Researcher: What surface does the binder cover on this anti-sigma factor antagonist from a Verrucomicrobiota bacterium?

The target sequence, possibly one domain of the protein: MQIIVKKKDPAIILSIHGHFNAGDAPEFERIFNQHLDAGERRFVLNMAELTLINSAGLCSILATAKKIKERDGNLVVCALQGEALKVFEISGFTALFSLYPTEAAALKQV

The starting nanobody: DVQLQESGGGLVQAGGSLRLSCAASGSTSSVNLFGWWRQAPGKEREFVARIFRSGSTGLADSVKGRFTISIDSAENTLALQMNRLKPEDTAVYYCFALDSQRYWGQGTQVTVSS

Backbone model:
Amino acid sequence: MQIIVKKKDPAIILSIHGHFNAGDAPEFERIFNQHLDAGERRFVLNMAELTLINSAGLCSILATAKKIKERDGNLVVCALQGEALKVFEISGFTALFSLYPTEAAALKQV
Amino acid sequence: DVQLQESGGGLVQAGGSLRLSCAASGSTSSVNLFGWWRQAPGKEREFVARIFRSGSTGLADSVKGRFTISIDSAENTLALQMNRLKPEDTAVYYCFALDSQRYWGQGTQVTVSS
């Protein structure tokens, strides 16, 4: 898994590339915690290059979303497709997040 | 591979209760997410509930306050407690499990008569 971080004021965009599994959760959570601790509150999770995610990856995203909400922040998701979309659907995650077809659409609403 | 087997379905009157069970066997140690979907006659499948091994749960709005999902002390048996059942809850209930693959049970029929 690779995470690419961009800043587009007032939001932080995290683009996830490849496979998100149990071994990737600590790095994912650390990056979000770093930005949360730095005062960032508006986050876009870009899934365009996410090819696979398992239940451990879903658990990590949920835990992160809860932490952001506890600090009065917002997390939106964009460009969810393919196998990752199917995993979000089966787990009931599609109802938990604001989902947008593009990063541009997500940035208007974060 | 993970195998899932549902039990506990049946016929119940409206207002009644049922408890569904789902036994998981096989390579279950890496499975962190379990849940239930249902499919009513002539309708698409719909999400009912999920539970992570950590204990975090989520339920569909249509069943909140009436249904409870749990993993029992064996950690390989999932339960769905269904209270205050309505005719609209009539469906085949499917257990699912998720790790890197998606696993489904064969389904158990729940019928709620008015």
């Amino acid at each position: 898994m690779q995470i690419i971080v961009k800043k587009k004021d007032p939001a932080i965009i995290l683009s996830i590339h490849g496979h998100f599994n149990a071994g990737d959760a600590p790095e994912f959570e650390r990056i979000f915690n770093q930005h949360l601790d730095a005062g960032e509150r508006r986050f876009v999770l870009n899934m365009a290059e996410l090819t696979l995610i398992n239940s451990a990856g879903l658990c990590s995203i949920l835990a992160t979303a809860k932490k952001i909400k506890e600090r009065d922040g917002n997390l939106v998701v964009c460009a969810l497709q393919g196998e990752a979309l199917k995993v979000f659907e089966i787990s009931g995650f599609t109802a938990l997040f604001s989902l947008y077809p593009t990063e541009a659409a997500a940035l208007k609403q974060v | 591979d993970v195998q899932l087997q549902e039990s506990g379905g049946g016929l119940v009157q409206a207002g009644g209760s049922l408890r569904l069970s789902c036994a998981a066997s096989g390579s279950t140690s890496s499975v962190n997410l379990f849940g239930w979907w249902r499919q009513a006659p002539g309708k698409e499948r719909e999400f009912v509930a999920r539970i992570f091994r950590s204990g975090s749960t989520g339920l569909a709005d249509s069943v909140k306050g009436r249904f409870t999902i749990s993993i029992d002390s064996a950690e390989n048996t999932l339960a769905l407690q269904m209270n205050r059942l309505k005719p609209e809850d009539t469906a085949v209930y499917y257990c699912f499990a998720l790790d890197s693959q998606r696993y489904w049970g064969q389904g158990t029929q729940v019928t709620v008569s008015s």

Modeller: It covers two largely hydrophobic helical stretches and their adjoining loops, one around target Ser55 and Cys59, the other around Ile90 and Phe93. Numbering is sequential along each chain, not an antibody scheme. All structures and binding effects here are computed, not measured.

Researcher: With the starting nanobody as the reference, what do S30K and L33I in CDR1 do?

Modeller: The mutant ranks far lower. Binder Ser30 grazes target Ser55, and Leu33 rests against target Ser91. The mutant cannot be placed reliably, so the cause is unclear.

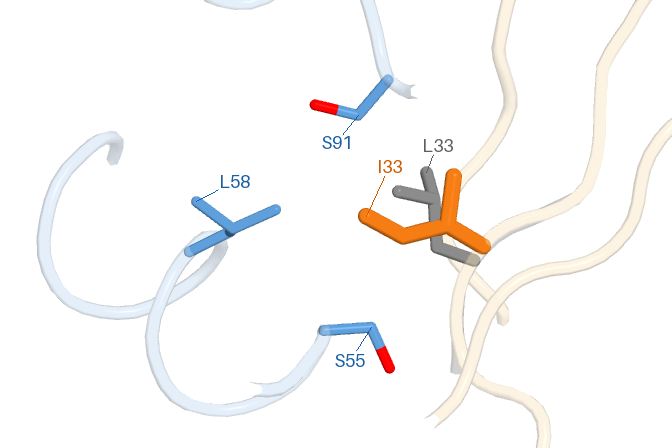
L33I beside target Ser55, Leu58 and Ser91, with the old side chain gray, the new one orange and target residues blue. Here and below, any dashes link polar atoms that lie close in one sampled model; the text goes by what most predictions agree on, which may be fewer bonds.

Researcher: And D99Y with S100R in CDR3?

Modeller: This pair underperforms badly in silico. Binder Asp99 makes a backbone-to-backbone hydrogen bond with target Ser55, and Ser100 brushes target Asn54. Two bulky replacements may crowd that edge, though no dependable pose shows it.

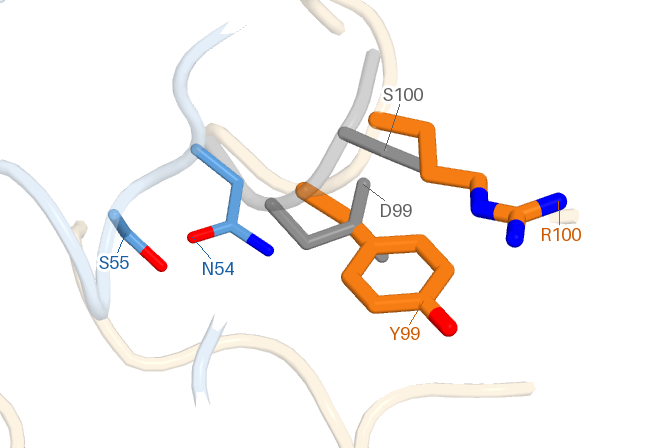
D99Y and S100R near target Asn54 and Ser55.

Researcher: What about L33D and L98F?

Modeller: They rank much lower. Binder Leu98 touches target Val87 and Ser55, hydrogen-bonding to the latter through its backbone. The mutant's placement is uncertain, but burying a charge beside target Ser91 or enlarging Leu98 could each be costly.

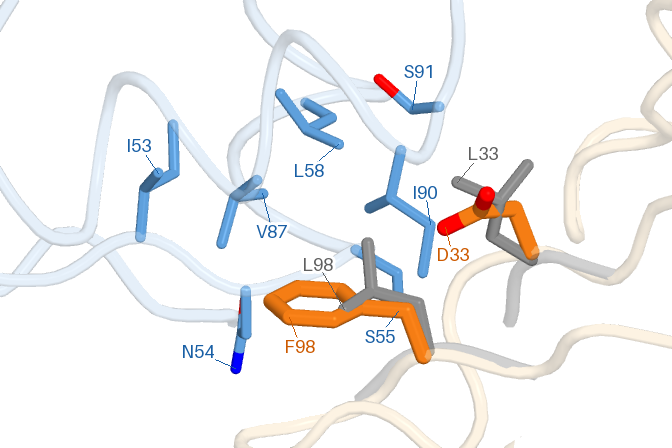
L33D and L98F overlaid on the reference pose, near target Ser55, Val87 and Ser91.

Researcher: How do N32D, F96Y and L98K fare?

Modeller: Far below the reference, with no trustworthy pose. Binder Asn32 bonds to target Ser55 through its backbone, while Phe96 lies against target Ile90 and Ser91. Added charge and a hydroxyl may suit this greasy surface poorly.

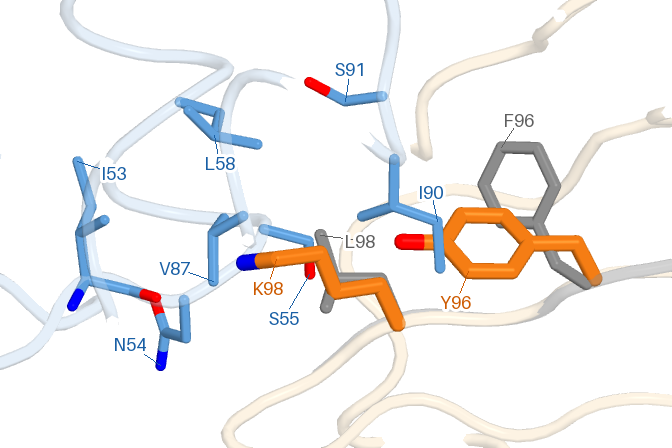
F96Y and L98K overlaid on the reference pose, near target Val87, Ile90 and Ser91.

Researcher: What happens with R50S and S56F in CDR2, plus R102S in CDR3?

Modeller: The mutant ranks higher and becomes the reference. Binder Phe56 trades serine's hydrogen bond to target Lys66 for contact with Cys59, Leu62, Ala63 and Lys66. Binder Ser50 keeps arginine's bond to the target Ser91 backbone but leaves Phe93. Binder Ser102 still touches target Ile90, shedding both a salt bridge to Glu83 and a like-charge approach to Lys86. Hydrophobic burial may help, but no substitution is isolated.

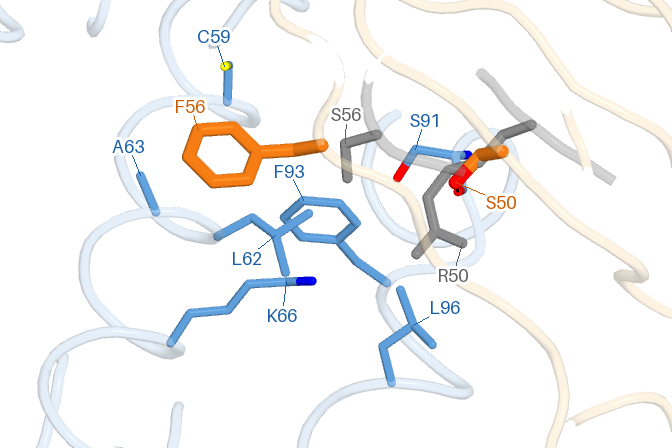
R50S and S56F with target Cys59, Leu62, Lys66 and Ser91.

Researcher: And L33M, F52R and G55E on that background?

Modeller: Together they outperform it in silico and are carried forward. Flexible binder Met33 reaches beyond target Ser91 to Ser55 and Phe93. Binder Arg52 gives up phenylalanine's contacts with target Leu58, Leu62 and Phe93, lying along Ser55, Ala56 and Cys59 and hydrogen-bonding to Ser55. Binder Phe56 shifts toward target Phe93 and Leu96, perhaps compensating. Binder Glu55, like the glycine, makes no lasting contact.

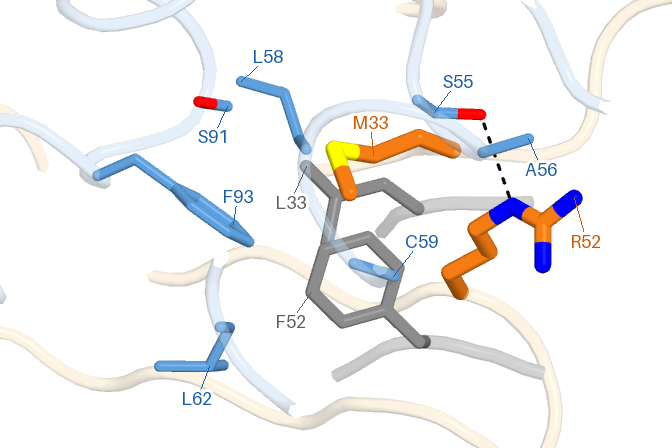
L33M and F52R among target Ser55, Ala56, Cys59 and Phe93.

Researcher: What does N32L do alone?

Modeller: It ranks far lower, without a reliable pose. Binder Asn32 now only skims target Ser55, so contacts do not explain the drop.

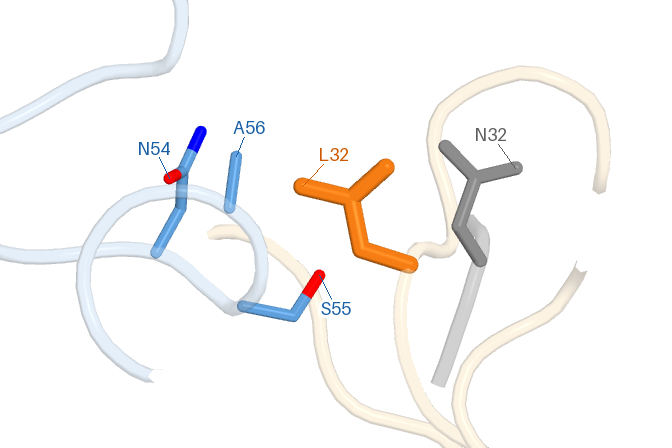
N32L overlaid on the reference pose, near target Asn54, Ser55 and Ala56.

Researcher: How about S50N, R52K and F96I?

Modeller: The trio underperforms heavily in silico and has no convincing placement. The original binder residues bond to target Ser91, bond to Ser55 and touch Ile90, respectively. Changing their reach and shape might disturb any of these.

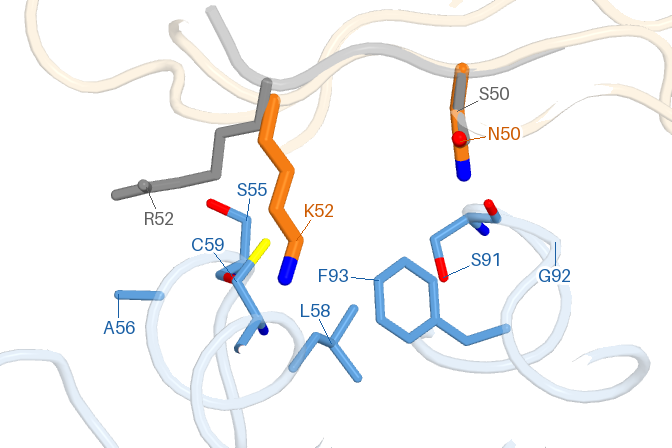
S50N and R52K overlaid on the reference pose, near target Ser55, Cys59 and Ser91.

Researcher: And V31G together with N32L?

Modeller: This mutant ranks higher and takes over as the reference. Binder Gly31 makes a backbone hydrogen bond to target Ser55, where valine had no stable contact, while Leu32 still only grazes it. The binder's Leu98 and Asp99 backbones also bond to Ser55, although Arg52 loses its bond. Since N32L alone ranks far lower, glycine's flexibility probably lets the loop accommodate leucine.

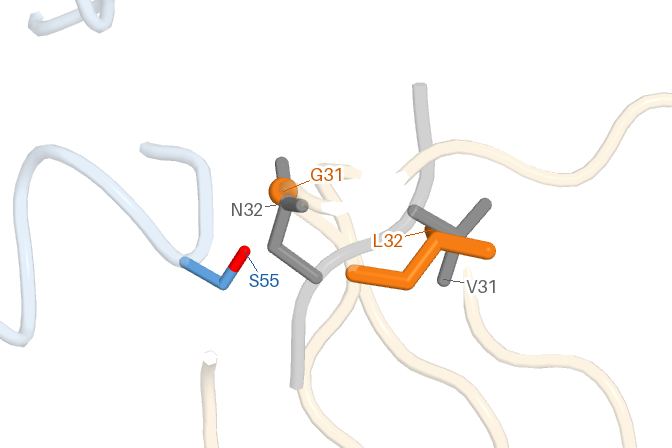
V31G and N32L near target Ser55, with the old binder overlaid on the new pose.

Researcher: What comes of L32N, M33L and L98F?

Modeller: A much lower rank. Binder Asn32 drifts off the target, and Leu33 keeps only target Ser91. Binder Phe98 moves from target Ile90 and Ser91 toward Asn54 and Leu58, losing the backbone bond to Ser55. Binder Ser100 also leaves target Leu52 and Asn54, suggesting a displaced CDR3.

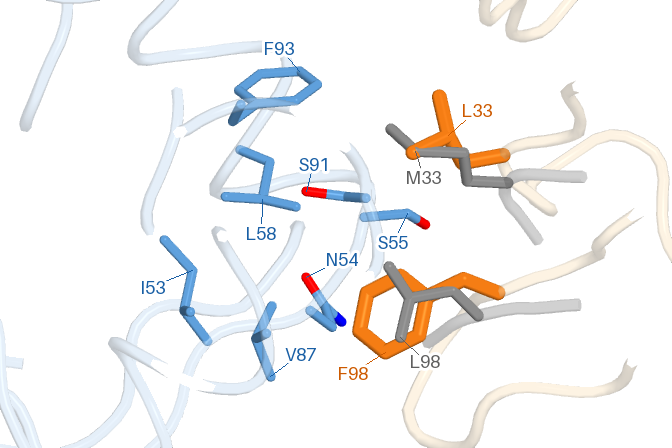
M33L and L98F with target Ser55, Leu58, Val87 and Phe93.

Researcher: And L32N and M33L with R52F?

Modeller: That combination ranks lower. Binder Phe52 spreads over target Leu58, Leu62, Phe93 and Leu96, and binder Glu55 gains a salt bridge to target Lys66. However, binder Leu33 misses Phe93 and Gly31 loses its bond to target Ser55, while Asn32 remains marginal. The extra hydrophobic contact apparently cannot offset the losses.

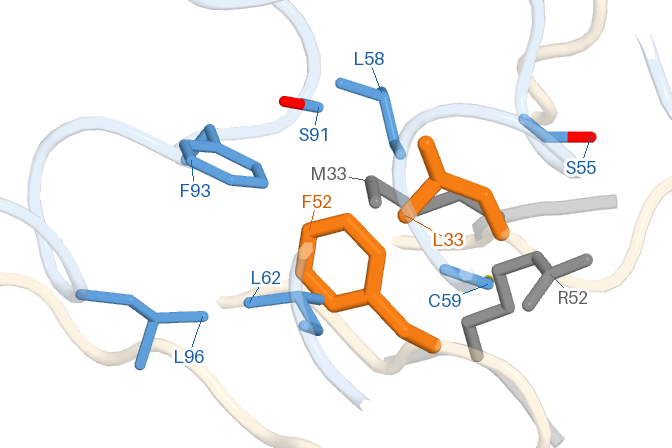
M33L and R52F near target Ser55, Leu62 and Phe93, with the old binder overlaid on the new pose.

Researcher: What about L98I and S102T?

Modeller: In silico, they underperform by a wide margin. Binder Ile98 retains target Val87 and Ile90 but loses Ser91 and the backbone bond to Ser55. Binder Thr102 touches Ile90 as serine does. Branching close to the backbone may distort CDR3.

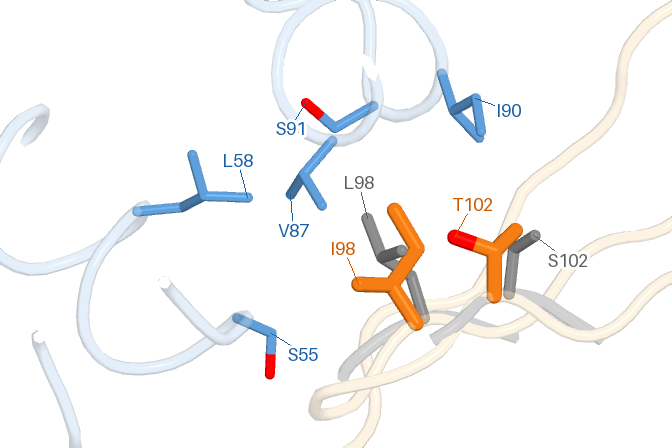
L98I and S102T beside target Ser55, Val87, Ile90 and Ser91.

Researcher: How do R52M, D99S and S100I compare?

Modeller: They rank far lower. Binder Met52 exchanges target Ser55 and Ala56 for Leu58, keeping Cys59. Binder Ser99 lacks aspartate's hydrogen bonds to target Asn54 and Ser55, and Ile100 merely brushes Asn54, where serine sits against both it and Leu52. The hold on this polar edge seems to loosen.

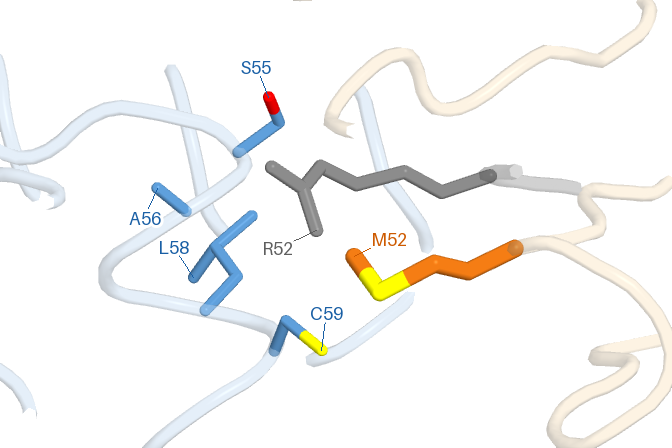
R52M beside target Ser55, Ala56, Leu58 and Cys59.

Researcher: And G31R, M33I and D99S?

Modeller: The mutant falls far below the reference. Binder Arg31 and Ser99 keep their backbone bonds to target Ser55, and Ile33 adds target Cys59 to methionine's contacts. Binder Ser99 does lose target Asn54, and replacing glycine may strain CDR1, but the contacts explain little of so large a drop.

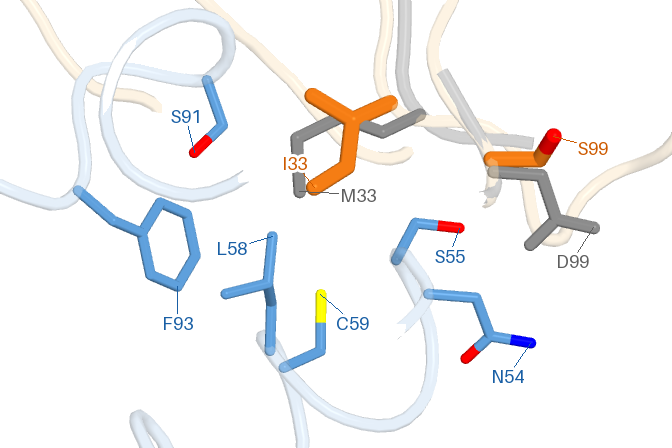
M33I and D99S with target Asn54, Ser55, Cys59 and Phe93.

Researcher: What do L98F and S102A do?

Modeller: They rank much lower. Binder Ala102 preserves the contact with target Ile90. Binder Phe98 again turns toward target Asn54 and Leu58 and loses the Ser55 bond, while Ser100 loses its hold. The repeated pattern suggests that the ring fits poorly.

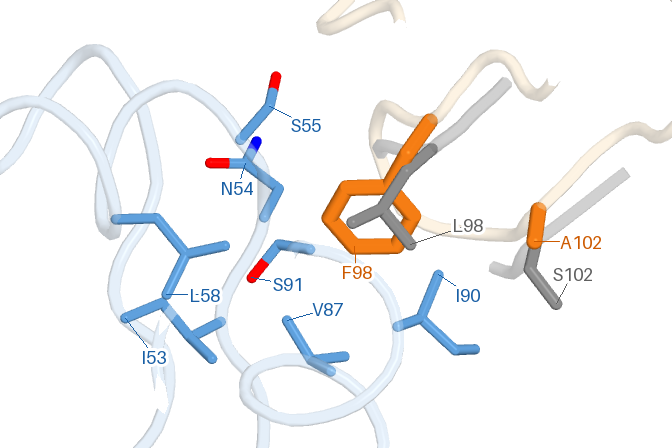
L98F and S102A near target Asn54, Leu58, Val87 and Ile90.

Researcher: And T57K in CDR2?

Modeller: It outperforms the reference in silico and is kept. Binder Thr57 touches target Leu62 and Phe93, whereas lysine has no persistent contact. Binder Phe56 now reaches Leu62, Glu55 meets target Cys59, and Arg52 regains its bond to target Ser55, though Ser102 leaves Ile90. The benefit is probably indirect, from CDR2 settling differently.

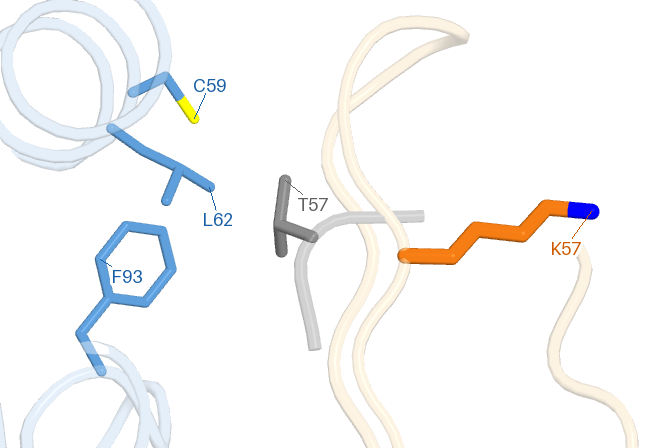
T57K near target Cys59, Leu62 and Phe93.

Researcher: Which design is best overall?

Modeller: That one, which ranks far higher than the start and has a confidently predicted interface. It carries V31G, N32L, L33M, R50S, F52R, G55E, S56F, T57K and R102S.

Its sequence: DVQLQESGGGLVQAGGSLRLSCAASGSTSSGLMFGWWRQAPGKEREFVASIRRSEFKGLADSVKGRFTISIDSAENTLALQMNRLKPEDTAVYYCFALDSQSYWGQGTQVTVSS

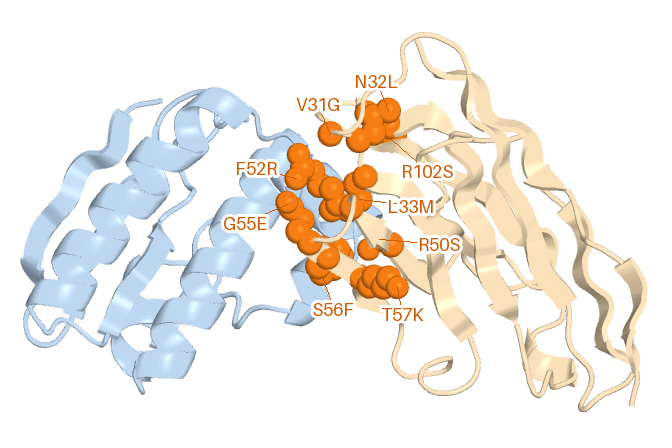
The final complex, with the target pale blue, the binder pale orange and side chains differing from the start as orange spheres.

Researcher: So what does this target want from a binder?

Modeller: The predictions favor hydrophobic cover with hydrogen bonds around it. Binder Trp37, Phe96, Leu98 and Trp104 surround target Ile90, and Phe47 covers Ser91 and Gly92. Flexible Met33 and aromatic Phe56 meet target Phe93, the latter also covering Leu62 and Leu96. Binder Gly31, Arg52 and Asp99 hydrogen-bond to target Ser55, while Trp37 and small, polar Ser50 bond to the backbone of Ile90 and Ser91.

They disfavor aromatic, charged or beta-branched replacements for binder Leu98, bulk at 99 and 100, and Leu32 without Gly31. Most substitutions come in groups, so individual preferences remain inferences.